The target is a DNA-binding response regulator of the OmpR family, from Catenuloplanes.

Target sequence: MRQTTMPYLTSAFIVPATLPEPAPADPSDAPCVLVADDDEDVRALIEFTLEAAGYRVLTTGDGLSALSLAVQHRPQLILLDVVMPGMNGLDICYELRAKPRTTDIPVLMLSGRDAADDIDLGMTLGANYYMTKPFRPQELVNRVQRLLSMP

Starting binder: SLENLTEEQKKEQLDRIEIIKEFFDEQLEAAEARLKELEENGEDAEAQRAFVENYKKRAAILKEIFERRAERVRAQ

Co-folded model of the target and the binder:
């Protein structure tokens, strides 16, 4: 059964008519999305948008923390900014694929550049999809919903 | 980052901030319409009312964040 605290409320008025199948009613069972982006405004936007759509969200602005959180929490999806200080998103994507515990977690790359090379490299390193920044919040919700609905 | 933007980049950033703010307004409006529908039909509206109250507060915070971002863009 769906989570009772946030089932279809946000889906009924901010998402497409097709909804992901709901998790059991325990709020801790909501699908978890990890967001790694060093822009605090973008992080806040993504967190609010996805939480309103019924997801549990973890955020970080730091690539090493993103790897640690991914291993610790094993999220159902990782949104990963390409450009971050220290360990950038491409390096993180490679590391996620190299670890058995995280190798199967879908990765959506967020690119703030109109750069085919970064997109191609991310896909080669094992990213599943990409989205250019800036993005419309509805496009984000639709993409996440689709990725999490895949077997 | 926001620094050293061309005039075209400034316009693009400001337009995108408006799209984000409009999205929050549209979602809140839809959520309020759903609440009114439940209340008029005599249906249980407790969960929807709580959602609208929380959404309104959080959307207002984000709109303030992005308005400050717009001011930084304009000051470039």
């Amino acid at each position: 059964m769906r989570q009772t605290t946030m089932p279809y409320l946000t889906s009924a008025f901010i998402v497409p008519a097709t909804l992901p199948e709901p998790a059991p009613a325990d709020p801790s069972d909501a699908p978890c999305v990890l967001v790694a982006d060093d822009d605090e405004d973008v992080r806040a936007l993504i967190e609010f948008t996805l939480e309103a759509a019924g997801y549990r969200v973890l955020t970080t602005g730091d690539g090493l923390s993103a790897l640690s959180l991914a291993v610790q929490h094993r999220p159902q999806l990782i949104l990963l900014d390409v450009v971050m200080p220290g360990m950038n998103g491409l390096d993180i994507c490679y590391e996620l694929r190299a670890k058995p515990r995280t190798t199967d977690i879908p990765v959506l790359m967020l690119s703030g550049r109109d750069a085919a090379d970064d997109i191609d490299l991310g896909m080669t390193l094992g990213a599943n999809y990409y989205m250019t920044k800036p993005f419309r919040p509805q496009e984000l919700v639709n993409r996440v919903q689709r990725l999490l609905s895949m077997p | 980052s926001l620094e050293n933007l061309t005039e075209e980049q400034k316009k693009e950033q400001l337009d995108r901030i408006e799209i984000i703010k409009e999205f929050f307004d549209e979602q809140l409006e839809a959520a309020e319409a759903r609440l009114k529908e439940l209340e008029e039909n005599g249906e249980d509206a407790e969960a929807q009312r709580a959602f609208v109250e929380n959404y309104k507060k959080r959307a207002a915070i984000l709109k303030e964040i992005f308005e400050r971002r717009a001011e930084r863009v304009r000051a470039q």

Every structure and binding outcome here is a computer prediction, not a measurement.

What happens when the binder takes R16Q+F66T? The mutant is strongly disfavored by the calculation. In the starting design, our template, Arg16 on the first helix rests against target Pro134, and Phe66 on the second covers target Asp41 and Leu45. The mutant has no reliable placement. Smaller polar side chains may leave these surfaces uncovered, though we cannot tell which edit matters more.

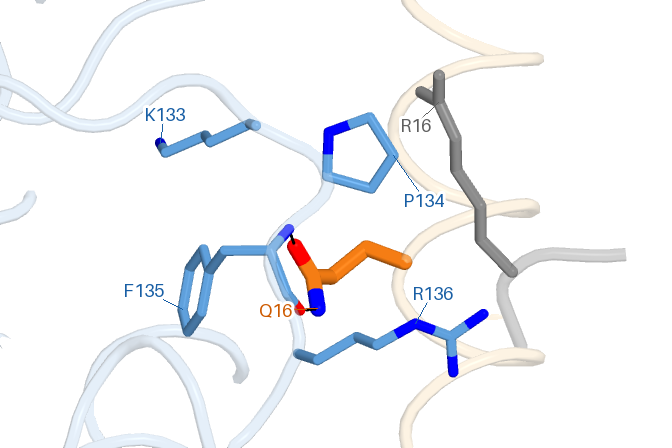
R16Q, with the old side chain in gray, the new one in orange, and target Lys133, Pro134, Phe135 and Arg136 in blue. Here and below, any dashes link polar atoms that lie close in one sampled model; the description keeps to bonds found in a majority of the models.

How does I20V+F23V fare? The calculation disfavors it heavily. On the binder's first helix, Ile20 lies against target Leu45 and Pro137, and Phe23 against target Pro137 and Gln138. With two valines, no dependable complex emerges. Valine is still hydrophobic, but one or both may be too short to reach.

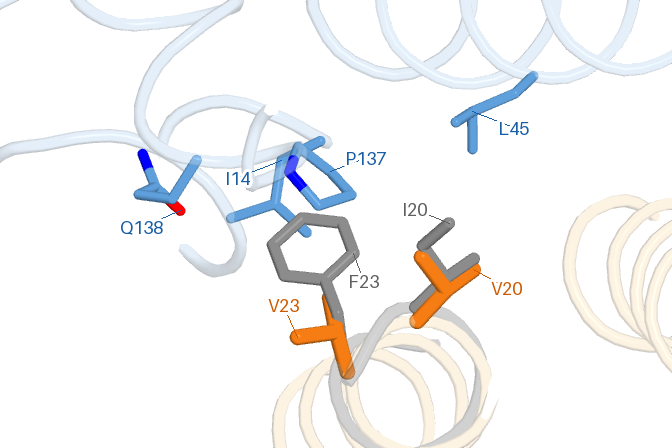
I20V+F23V laid onto the template's pose, with target Ile14, Leu45, Pro137 and Gln138.

What about A59G+I65R, both on the second helix? The calculation is essentially indifferent. Binder Ala59 touches target Phe48, which glycine only grazes. Binder Ile65 leans on target Asp41, whereas arginine, in a shifted pose, forms salt bridges with target Glu40 and Asp41, hydrogen-bonds to the Glu40 backbone and contacts Ala44. Positive charge suits this acidic patch, but glycine's lost packing and weaker helix preference may cancel any gain.

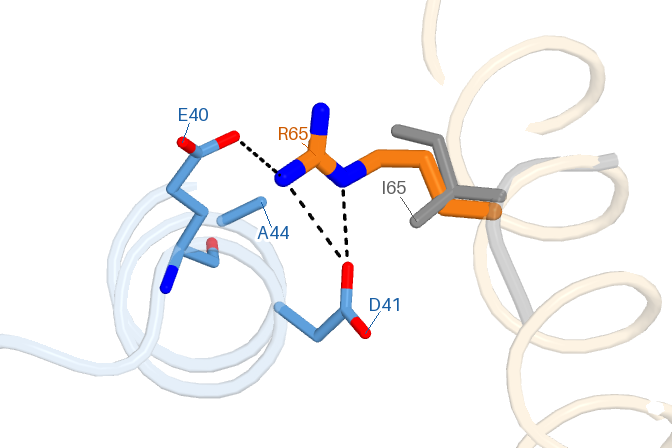
I65R with target Glu40, Asp41 and Ala44.

Does F24V+Q48A change the picture? The prediction stays about level. Phe24, on the binder's first helix, spans target Leu45 and Phe48, while valine keeps only Phe48. On the second helix, binder Gln48 brushes target Phe13, and alanine brushes target Leu19 instead. The pose moves, and binder Glu12 gains a salt bridge to target Arg113, perhaps offsetting the lost packing.

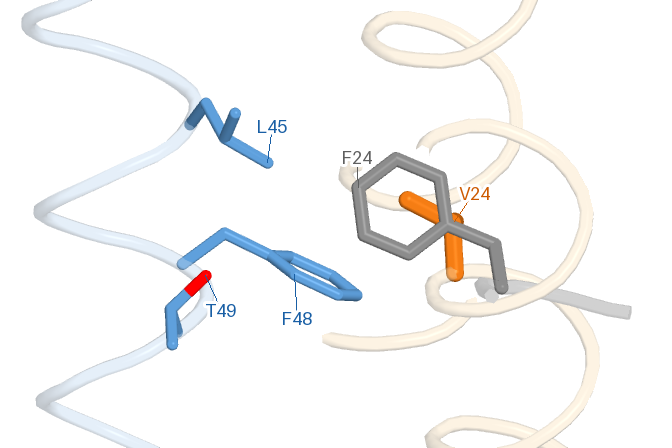
F24V with target Leu45, Phe48 and Thr49.

And I20L+A30K? This mutant is sharply disfavored, and its position on the target is uncertain. Binder Ile20 normally fits against target Leu45 and Pro137, while Ala30, further along the helix, has no lasting contact. Both failed pairs involving Ile20 hint that its size and branching matter, but the added lysine could also be responsible here.

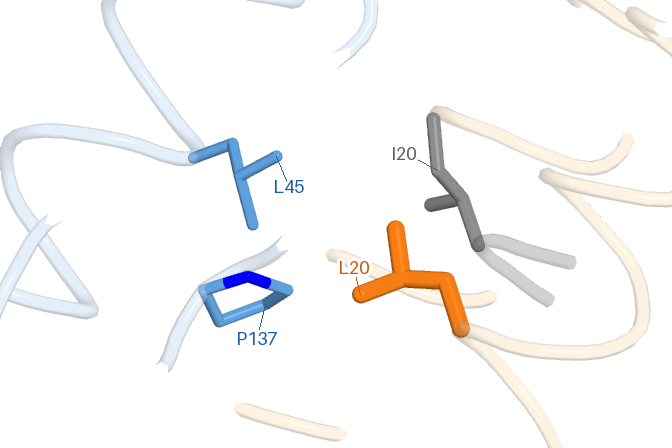
I20L with target Leu45 and Pro137.

What does R58E do by itself? The calculation plainly disfavors it. Arg58, on the binder's second helix, lies against target Phe48 and forms a salt bridge with target Glu51. Glutamate keeps the packing but loses the bridge. The likely lesson is that touching the ring is not enough, and the positive charge matters too.

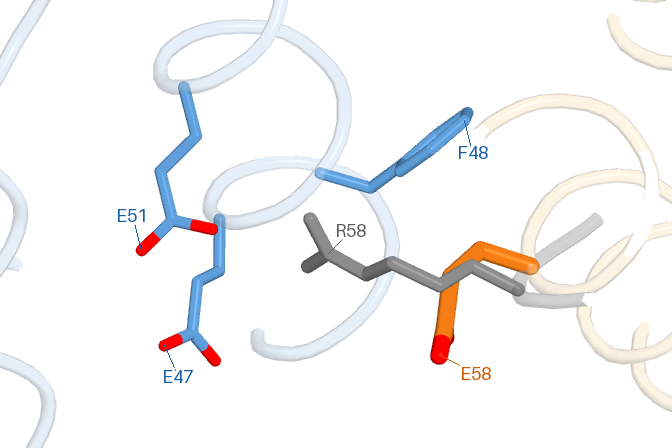
R58E with target Glu47, Phe48 and Glu51.

Where does Q27F+L62D land? It is disfavored by a wide margin, with no convincing docked arrangement. Gln27, on the binder's first helix, only skims target Phe13 and Gln138, but Leu62, on the second, sits on target Ala44 and Phe48. A carboxylate would be costly to bury against that nonpolar surface, although the new phenylalanine may share the blame.

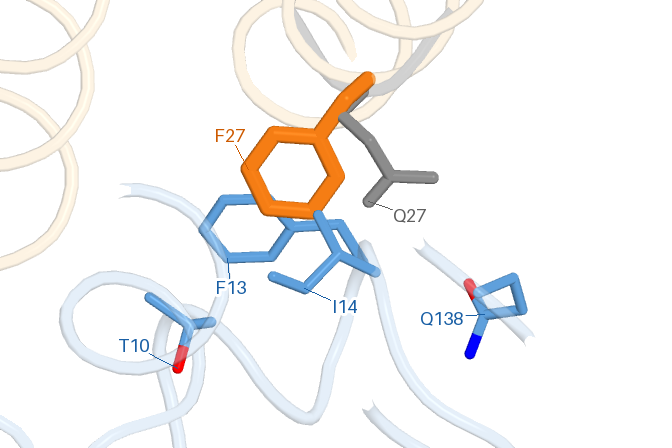
Q27F laid onto the template's pose, with target Thr10, Phe13, Ile14 and Gln138.

How is F51M+R58Y received? The calculation strongly disfavors the pair and cannot settle on a binding mode. Binder Phe51, on the second helix, ordinarily meets target Phe13, and methionine replaces its flat ring with a flexible chain. Tyrosine cannot reproduce binder Arg58's salt bridge to target Glu51. Either loss could contribute.

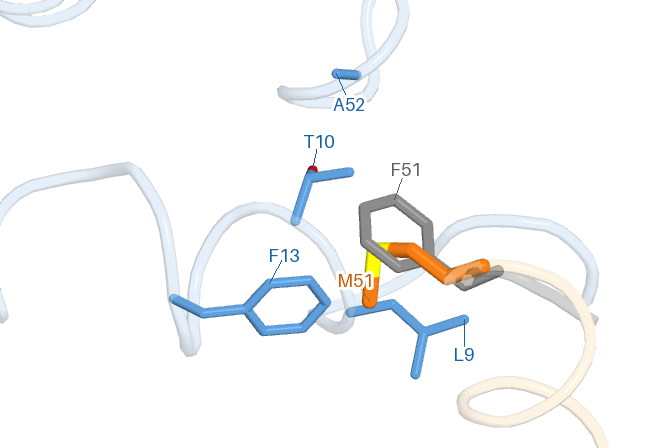
F51M laid onto the template's pose, with target Leu9, Thr10, Phe13 and Ala52.

What of Q27F+R69H? It is heavily disfavored, without a trustworthy pose. Binder Arg69, late in the second helix, forms salt bridges with target Asp39 and Asp41, and the shorter, mostly neutral histidine is probably a poor substitute. Yet Q27F, at a position of only glancing contact, has now appeared in two failed mutants, so we cannot single out R69H.

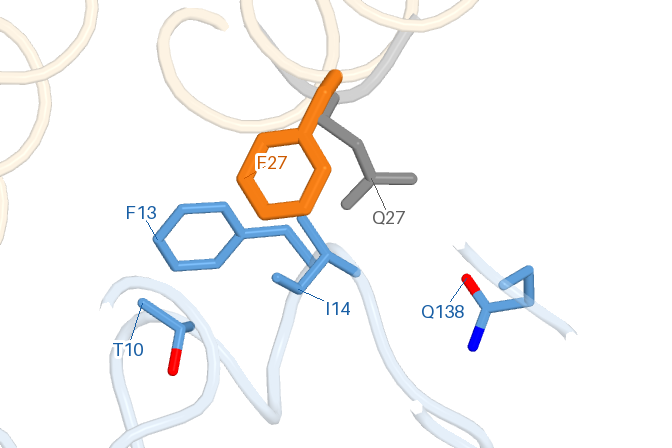
Q27F laid onto the template's pose, with target Thr10, Phe13, Ile14 and Gln138.

What comes of K21F+Q48A? The calculation strongly favors this mutant, and it becomes the template. Neither lysine nor phenylalanine at position 21, on the binder's first helix, touches the target consistently, and Ala48 gives up glutamine's faint contact with target Phe13. Direct contacts therefore do not explain the gain. The pose shifts, and binder Glu12 pairs with target Arg113, but that also happened with F24V+Q48A, to no net benefit. The effect may be indirect, through how the helices sit.

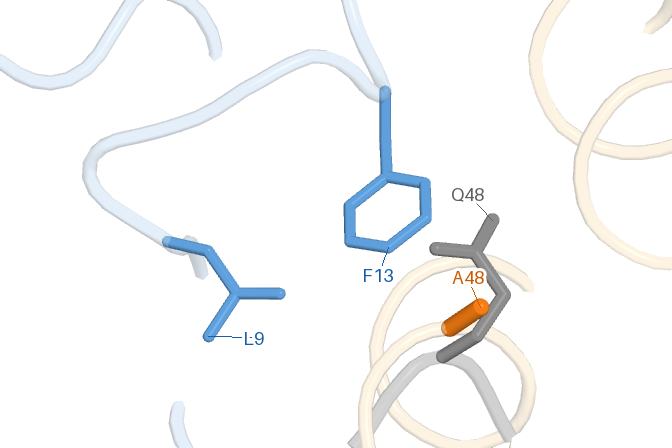
Q48A with target Leu9 and Phe13.

Suppose we make F51N on this template? The result is strongly disfavored, and the binder has no secure placement. Binder Phe51 makes only marginal contact with target Ala52 here, too little to explain such a drop. Its ring may support the binder's own structure or shield nearby nonpolar surface, which would also fit the failure of the mutant containing F51M.

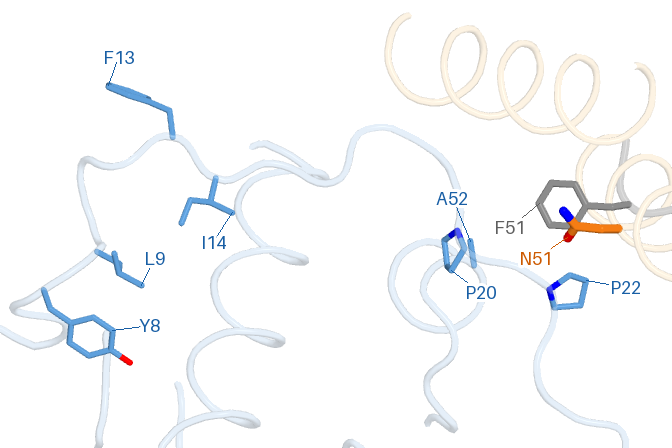
F51N with target Tyr8, Leu9, Phe13, Ile14, Pro20, Pro22 and Ala52.

How does F23Y+L62V compare? It is clearly favored by the calculation, and both edits enter the template. Binder Tyr23 keeps phenylalanine's contacts with target Pro137 and Gln138 but drops Thr49. Binder Val62 keeps target Phe48 while giving up leucine's contacts with Ala44 and Leu45. Meanwhile, binder Arg69 gains packing against target Asp41. The edited residues touch less, so they may simply allow a better fit, and neither can be credited alone.

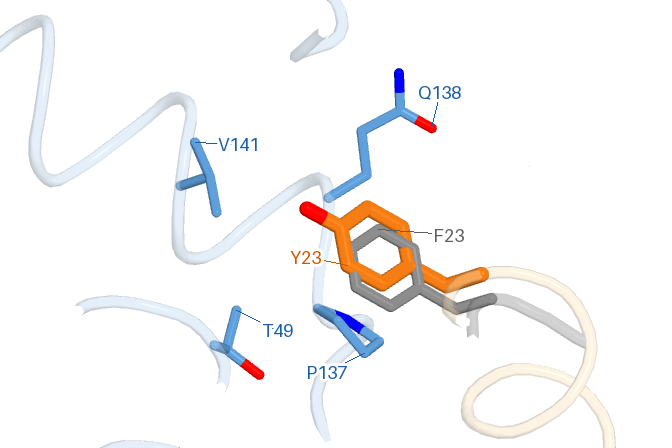
F23Y with target Thr49, Pro137, Gln138 and Val141.

What follows from A47L+R58Y? The calculation disfavors it severely and finds no well-defined complex. Ala47, on the binder's second helix, sits against target Leu9, where leucine might be too bulky. Binder Arg58 lies along target Phe48 and Glu51, making a salt bridge that tyrosine cannot. Every replacement of this arginine has been in a disfavored mutant, though only R58E isolates the position.

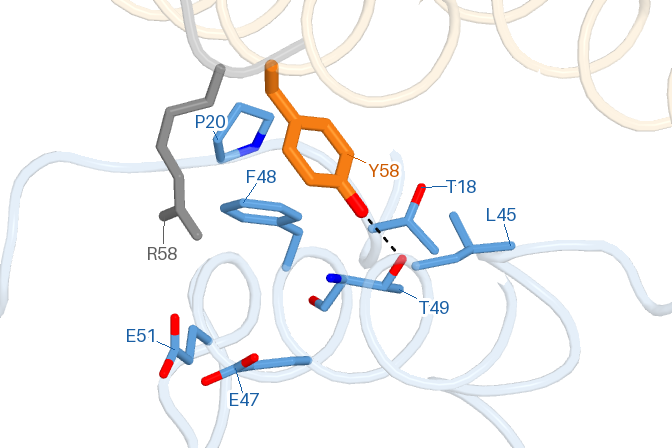
R58Y with target Thr18, Pro20, Leu45, Glu47, Phe48, Thr49 and Glu51.

What does R16W bring? The edit is plainly favored and joins the template. Binder Arg16 touches target Pro134 but holds its positive charge close to target Arg136. Tryptophan removes that charge, spreads over target Leu45, Pro134 and Phe135, and hydrogen-bonds to the Phe135 backbone. This apparently outweighs two lost contacts, binder Ile20 with target Pro137 and binder Phe51 with target Ile14. R16Q also removed the charge, but it offered no ring and came paired with F66T.

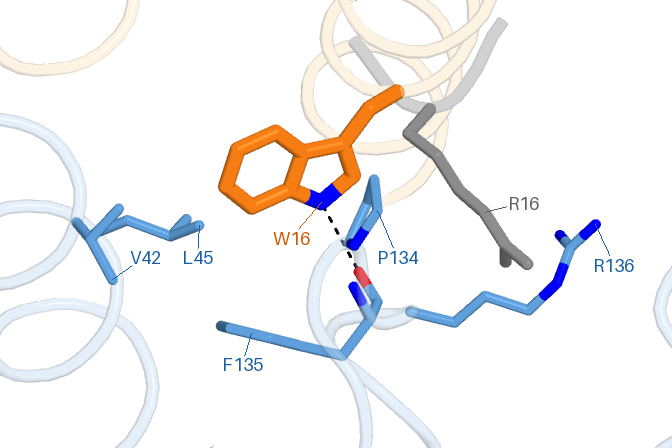
R16W with target Val42, Leu45, Pro134, Phe135 and Arg136.

Does Q27N make a difference? The calculation has no real preference, so the template stands. Binder Gln27 just reaches target Gln138, and the shorter asparagine holds no regular contact. Binder Tyr23 picks up target Thr49 without evident benefit.

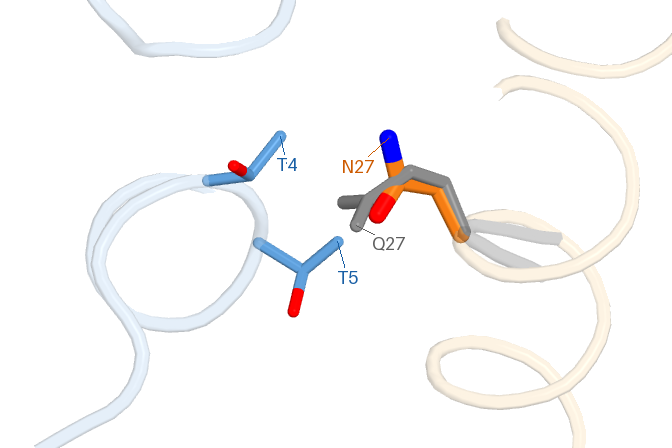
Q27N with target Thr4 and Thr5, the old binder laid onto the new pose.

And how does Q27M do? It too is about neutral, and is not kept. Methionine loses binder Gln27's light touch on target Gln138 and gains nothing lasting. This position appears peripheral, accepting polar or flexible nonpolar side chains, though a bulky ring remains suspect.

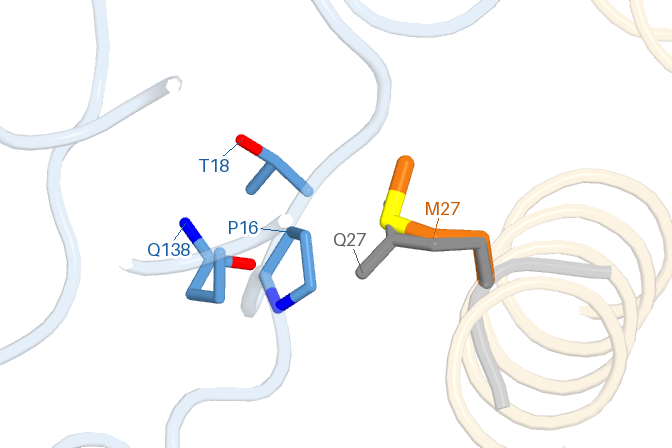
Q27M with target Pro16, Thr18 and Gln138.

The best design overall carries R16W+K21F+F23Y+Q48A+L62V. The calculation strongly favors it over the start and predicts its interface with confidence.

Final binder: SLENLTEEQKKEQLDWIEIIFEYFDEQLEAAEARLKELEENGEDAEAARAFVENYKKRAAIVKEIFERRAERVRAQ

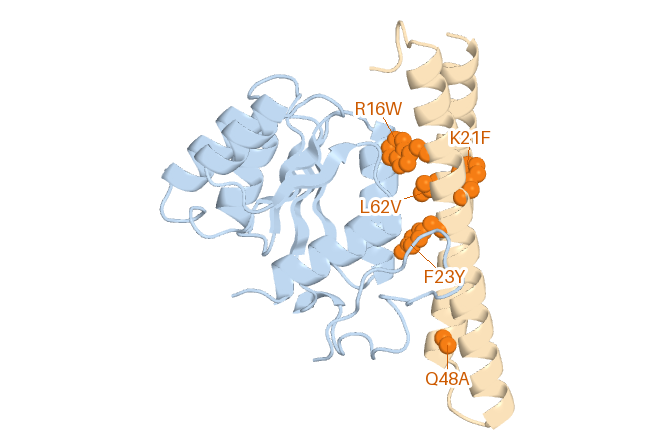
The final complex, with the target in pale blue, the binder in pale orange and the changed side chains as orange spheres.

What, then, does this target want? The predictions favor hydrophobic cover for its Leu45, Phe48 and Ala52, supplied by binder Ile20, Phe24, Phe51, Tyr55, Ala59, Val62 and Phe66, though several of these were never tested alone. Along target Pro134 to Gln138, they favor tryptophan at binder position 16 and an aromatic ring at 23, with binder Ile19 resting on target Arg136.

Around this core, the favored designs match charges: binder Arg58 with target Glu51, binder Arg69 with target Asp39 and Asp41, binder Arg72 with Asp41, and binder Glu12 with target Arg113. They also keep Phe21 and Ala48 in the binder, a pair whose benefit seems indirect.

The predictions argue most directly against an acid at binder position 58 and a small polar residue at 51. On the less certain evidence of paired edits, they also discourage replacing Ile20 or Arg69, shrinking the rings at 23 or 66, burying a charge at 62, and placing phenylalanine at 27.